# A nanobody against a DUF4339 domain

The target is a DUF4339 domain-containing protein from Pirellulaceae, with the sequence: MATRWFYKLGGRTEGPISGADLLVKVREGVIKQGSWVRKDDSAWFPAEEVNGLFEAAFRDQPGKISKETPTEYHGD

The starting nanobody is: QVQLQESGGGLVQAGGSLRLSCTASGRSISDFSVGWFRQAPGKDREFVAAIGRIRGSTDNAGSVKGRFTISRDNAKNTVYLQMNSLKPEDTAVYYCAALRINFDDSEEDEYYWGQGTQVTVSS

Here is the predicted structure of the unmutated complex.
Amino acid sequence: MATRWFYKLGGRTEGPISGADLLVKVREGVIKQGSWVRKDDSAWFPAEEVNGLFEAAFRDQPGKISKETPTEYHGD
Amino acid sequence: QVQLQESGGGLVQAGGSLRLSCTASGRSISDFSVGWFRQAPGKDREFVAAIGRIRGSTDNAGSVKGRFTISRDNAKNTVYLQMNSLKPEDTAVYYCAALRINFDDSEEDEYYWGQGTQVTVSS
């Protein structure tokens, strides 16, 4: 059975979604470091505690840095 | 590795309170997110409450919101579940679990489970 991810948004539970879709939600800023997520039937925990998630979301975008204060268009 | 031992379960009347403890040995509980789960006979295990390791944020299942409170005391290497306003439907074996979860499916998740403690709520 494929891994299923869930996340909380505005008091709602969203999911199931794939790992690929989870990465998209992280890249879009929908899932932030403090957002609650779970993997399959796991406990809920903050997204920052999923080992490798934020690294995977941004490693495939070379030169991408923290989005806190990015240079406008070409912030690599 | 970490070993988890639950305690504090028992028989209690509806409306009563219990405090469960989950004490870790072998490793610091501060290395993990911790969750409480429960399983009644013939039912699937269900999530009850969780506490994060980095910020200590907490979350509760909707069925126990407002009645159960998870907390941690890293100095005592222990996580607690305070259960108030207990109902017969809370009757179950309660398990704590220490978790470190990987995004990458090729990496093994760490799940360490306690042996469980019985909570029985009489009407």

Residues are numbered sequentially along each chain, without an antibody numbering scheme. The site combines the target's helical acids E48 and E49, a loop running through S42, A43, W44 and F45, and a largely hydrophobic patch formed by W5, G19, L22, L23, L53 and A56. The binder's CDR1 and CDR2 meet the acids, its framework F37 and F47 rest on the loop, and F103 of CDR3 occupies the patch.

None of these nanobodies has been made or assayed, and all structures and outcomes are computed. Each design adds one edit to the working design, the best so far, and is compared with it.

## Around target E49 and W36

S33G, in CDR1, is predicted to be damaging. The serine hydrogen-bonds to target E49, and glycine still reaches that residue through its backbone. The pose shifts, however, and binder F47, I54 and I101 lose their packing on target A43, E48 and F45, respectively. A side chain here may help seat the whole nanobody, and the serine stays.

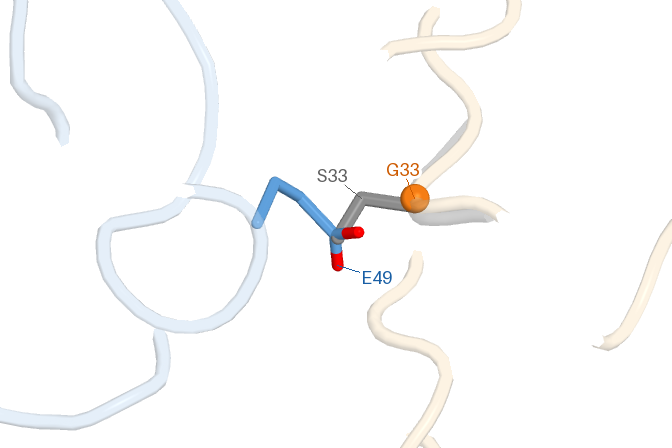
S33G beside target E49, with the old binder laid onto the new pose, the old side chain gray, the new one orange and target residues blue. Here and below, any dashes link polar atoms that lie close in one sampled model; only those that persist from model to model count as bonds in the text.

D59Y, in CDR2, is predicted to be tolerated, with no clear gain. The aspartate forms a salt bridge with target K8 and lies against W36. Tyrosine gives up the bridge but spreads its ring across target G34, W36 and P46, while binder R53 gains a hydrogen bond to target N51. The exchanges appear to balance, and the working design keeps D59.

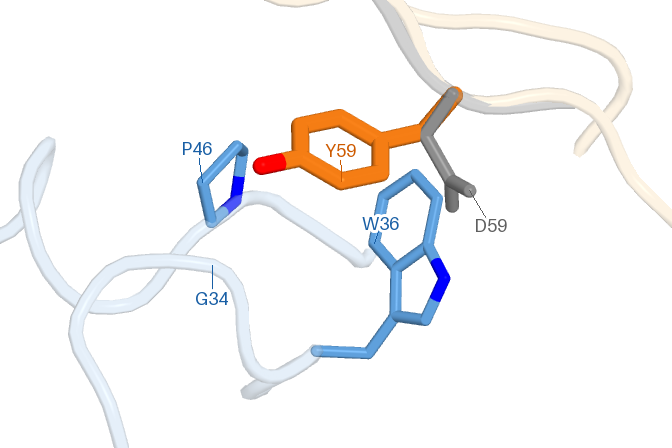
D59Y with target G34, W36 and P46, the old binder laid onto the new pose.

## CDR3 at target T3 and the A43 loop

D105N is expected to leave affinity about the same. Aspartate and asparagine both hydrogen-bond to target T3, which suggests that this contact needs a polar group but no charge. The edit is not kept.

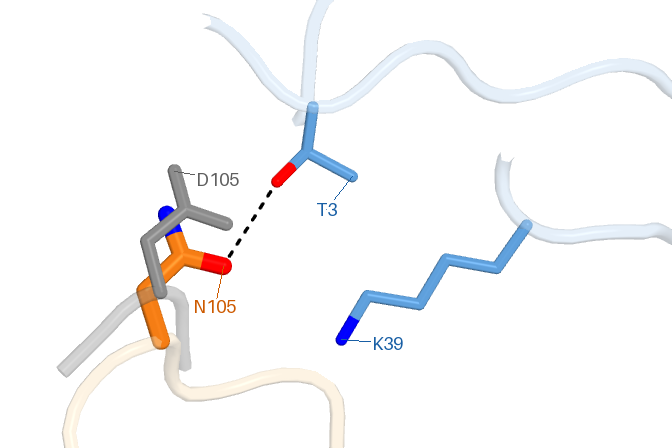
D105N with target T3 and K39.

L99R is also predicted to be tolerated. The leucine only grazes target A43, whereas the longer arginine lies against F45. Elsewhere, binder F37 and F47 lose packing on target A43 and W44, and the salt bridge from binder D59 to target K8 disappears. The new contact may offset these losses, and leucine remains.

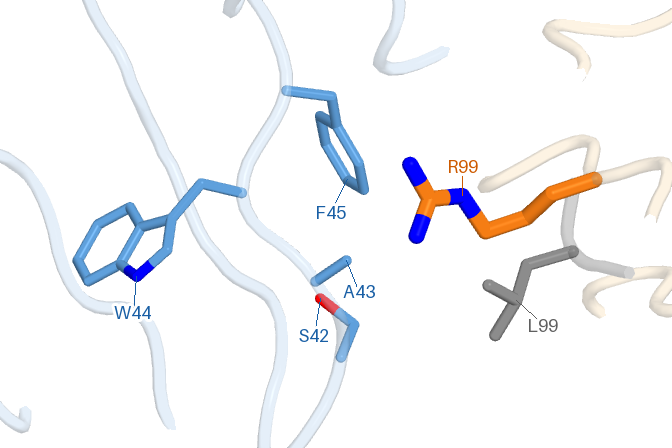
L99R with target S42, A43, W44 and F45.

## CDR2 along the acidic helix

The G52S design is expected to be a weaker binder. The glycine sits just within reach of target W36, P46 and E49. Serine adds packing on P46, but binder F47 loses its contact with target W44. Even a small side chain may crowd this spot, so the glycine is retained.

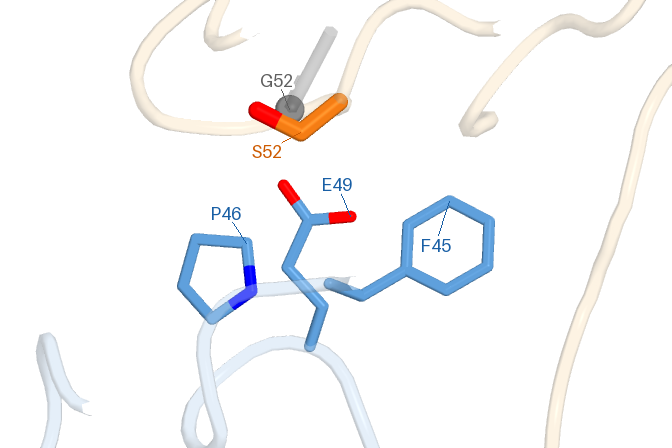
G52S with target F45, P46 and E49.

R53K is predicted to be strongly advantageous. Both residues hydrogen-bond to target E49 through the backbone, and lysine also packs against it. Its slimmer, still positive side chain may fit beside the glutamate better than arginine's broad guanidinium group, although this modest change in contacts hardly explains so large an effect. This becomes the working design.

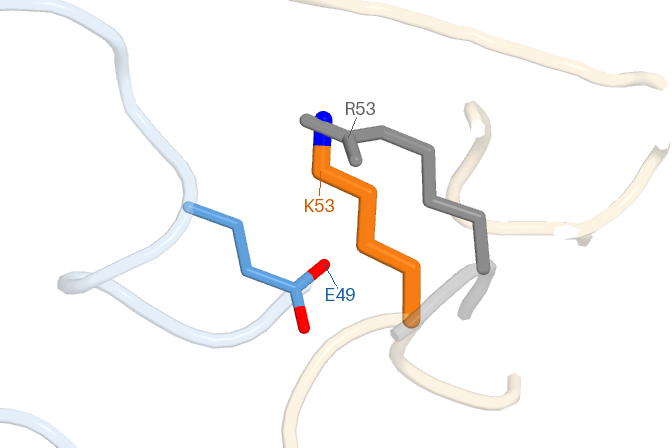
R53K beside target E49.

I54R is expected to reduce affinity sharply. The isoleucine packs against target E48 and E49 and makes a backbone hydrogen bond to E49. Arginine loses these interactions and merely brushes E49. A positive charge might seem suited to these acids, but glutamates also have nonpolar stems, and a compact hydrophobic side chain apparently covers them better. I54 stays.

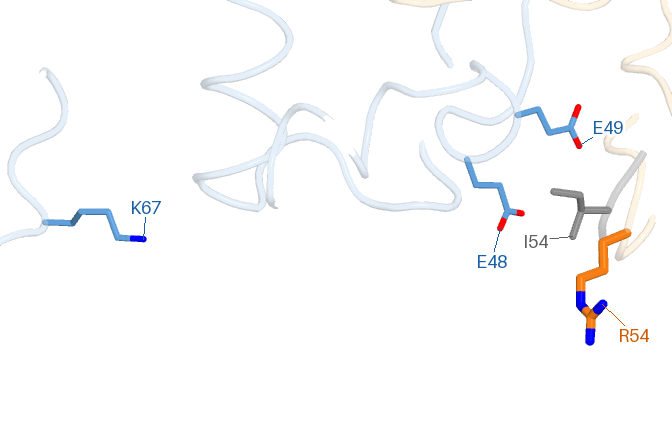
I54R with target E48, E49 and K67.

## CDR3 beside target A43, F45 and N51

L99S is expected to hurt. In the working design, which now contains K53, the leucine packs on target A43 and F45. Serine keeps only F45, and binder F47 also loses A43. New packing by binder S33 on target F45 and by binder I101 on target V50 does not compensate. Serine is probably too short to span this part of the loop, and it is dropped.

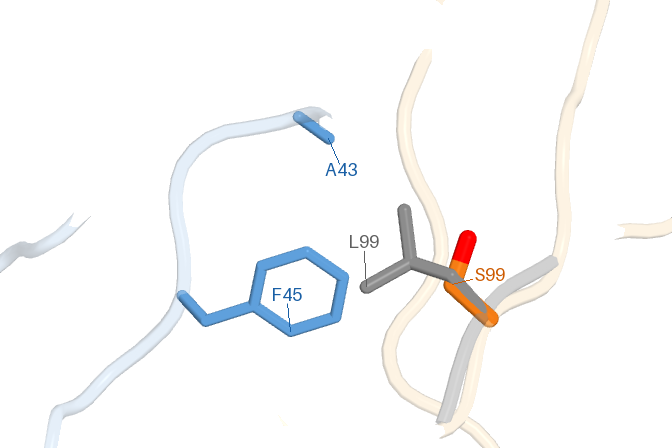
L99S with target A43 and F45.

L99E is expected to enhance affinity. Glutamate trades leucine's contact with target F45 for one with S42, keeps the packing on A43 and adds a hydrogen bond to the A43 backbone. It seems to have both the reach and the acceptor needed to engage an exposed backbone NH. E99 joins K53 in the working design.

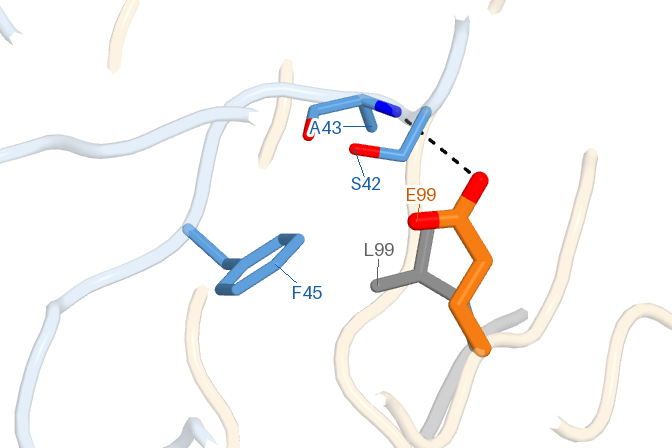
L99E with target S42, A43 and F45.

E99I is predicted to be severely damaging. Isoleucine cannot make the hydrogen bond, and it leaves target S42 and A43 to pack on F45. Binder F37, F47 and Y111 also lose their packing on target A43, W44 and S42, respectively. Arginine, serine and isoleucine all reach F45 without any predicted benefit, so the hold on A43 is the likelier source of glutamate's advantage. E99 remains.

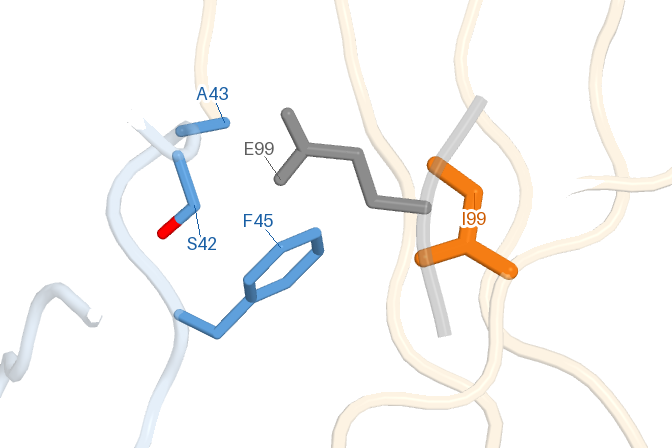
E99I with target S42, A43 and F45.

R100V is predicted to be neutral. Arginine and valine each make only a glancing contact with target N51, so this side chain probably contributes little. Binder S33 and E99 gain packing on target F45, and binder I101 on target S42, without a net benefit. The working design keeps R100.

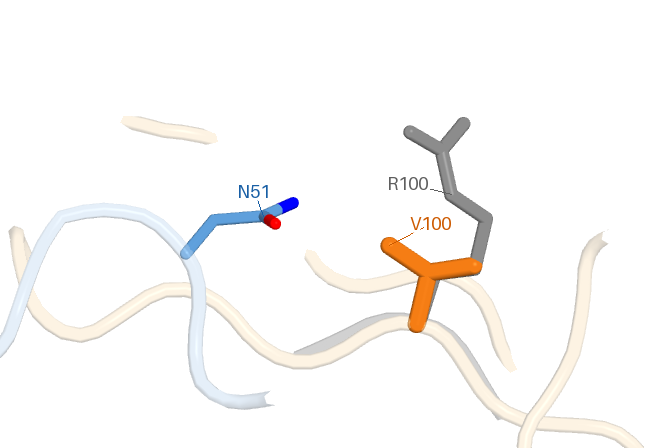
R100V near target N51.

## The contacts with target E48, E49 and T3

K53N, in CDR2, is expected to reduce affinity. Asparagine preserves the backbone hydrogen bond to target E49 but loses lysine's packing against it. Arginine, lysine and asparagine all make that bond, so lysine's advantage presumably comes from the fit of its side chain. Charge alone cannot explain it, since arginine is also positive. K53 is retained.

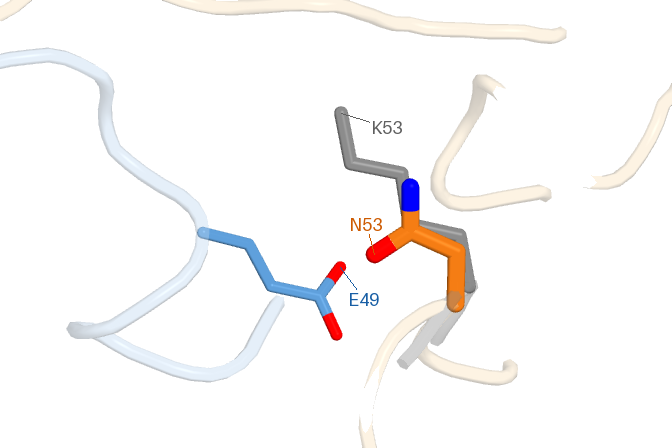
K53N beside target E49.

D105E, in CDR3, is predicted to be tolerated. In this working design, the aspartate has a salt bridge with target K39 as well as its hydrogen bond to T3. The longer glutamate keeps the hydrogen bond and loses the bridge at no evident cost, perhaps because solvent-exposed ion pairs often add little. The edit is not carried forward.

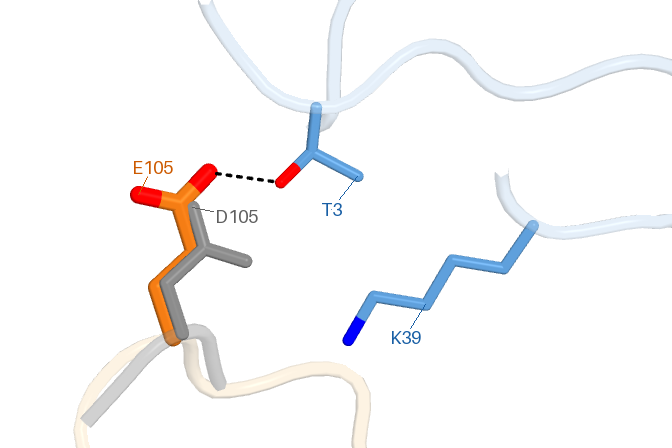
D105E with target T3 and K39.

S33V, in CDR1, is expected to help. Valine replaces serine's hydrogen bond to target E49 with packing on both F45 and E49. Binder E99 now also reaches target F45, and binder I101 gains target W5 and V50, although binder K53 loses its packing on E49. Taken with the glycine result, this suggests that filling the space matters more here than offering a hydroxyl. The working design now carries V33, K53 and E99.

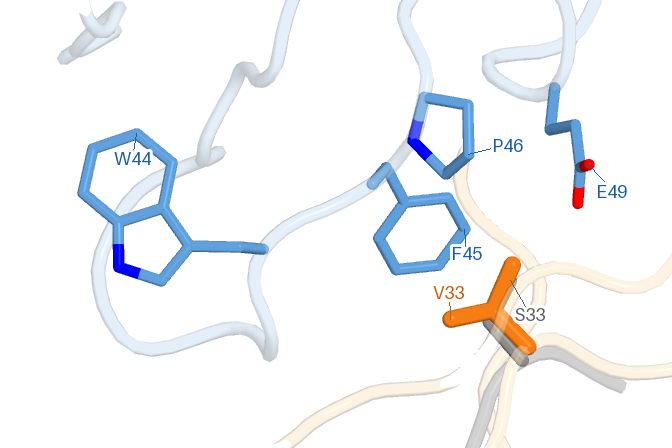
S33V with target W44, F45, P46 and E49.

R55G, in CDR2, is expected to make little difference. Arginine packs on target E48 and forms a salt bridge with it, while glycine has no lasting contact with the target. Binder I54 also loses E48, and binder K53 regains its packing on E49. The contacts with E48 therefore look dispensable, but removing them brings no gain, and R55 stays.

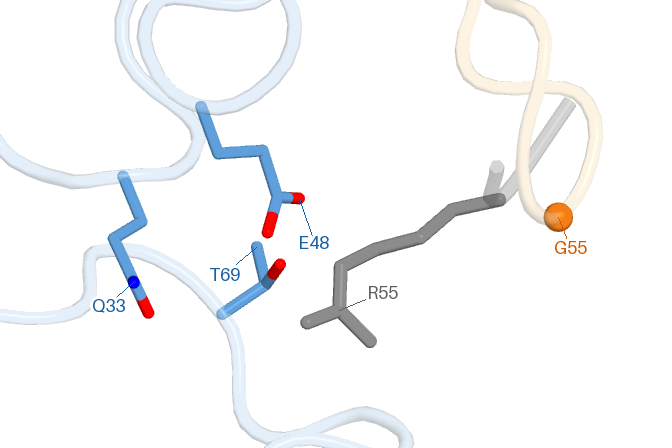
R55G with target Q33, E48 and T69.

D105E, now made with V33 present, is again predicted to be tolerated. Glutamate keeps aspartate's hydrogen bond to target T3 and gives up the salt bridge with K39, as before. Every side chain examined here preserves the T3 bond, with similar outcomes, and D105 is retained.

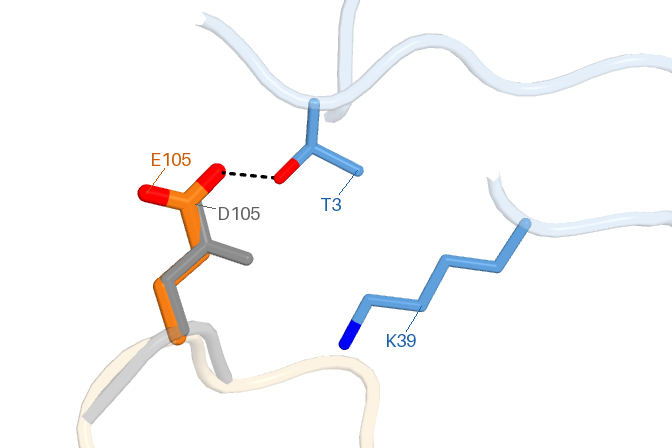
D105E in the V33 design, with target T3 and K39.

## What the target wants from a binder

The best design combines S33V, R53K and L99E. It has a confidently modelled interface and is expected to be a much stronger binder than the starting nanobody.

Its sequence is: QVQLQESGGGLVQAGGSLRLSCTASGRSISDFVVGWFRQAPGKDREFVAAIGKIRGSTDNAGSVKGRFTISRDNAKNTVYLQMNSLKPEDTAVYYCAAERINFDDSEEDEYYWGQGTQVTVSS

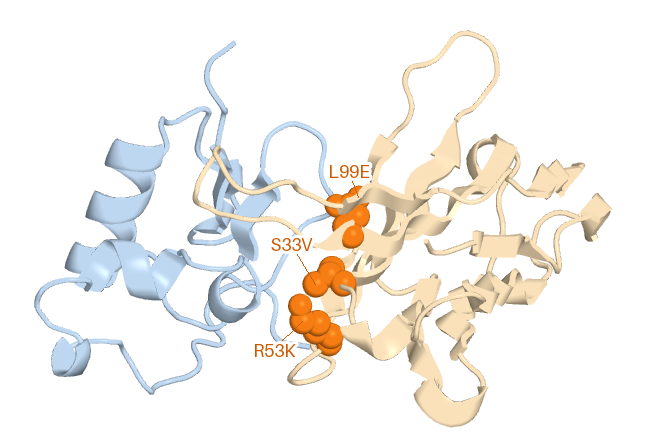
The whole final complex, with the target pale blue, the binder pale orange and the side chains that differ from the start shown as orange spheres.

The predictions favor a close fit around target E49 and the loop from S42 to F45. On the binder, that means a small hydrophobic residue, valine, at 33, glycine at 52, lysine at 53 and isoleucine at 54. At 99 they favor glutamate, which hydrogen-bonds to the target's A43 backbone while framework F37 and F47 rest on the same loop.

CDR3 supplies much of the remaining modelled interface. Binder F103 fills the hydrophobic patch, I101 packs beside it, and both make backbone hydrogen bonds with target N51. Binder N102 also bonds to N51, and D109 pairs with target K39. These positions were not edited, so their importance is inferred from contacts alone.

Binder positions 55, 59, 100 and 105 appear more permissive, and the salt bridges made by 55, 59 and 105 can each be lost with little predicted cost. The predictions argue against glycine at 33, serine at 52, arginine or asparagine at 53, arginine at 54, and serine or isoleucine at 99. Even beside the target's acids, they favor a well-fitting side chain over one that merely supplies the opposite charge.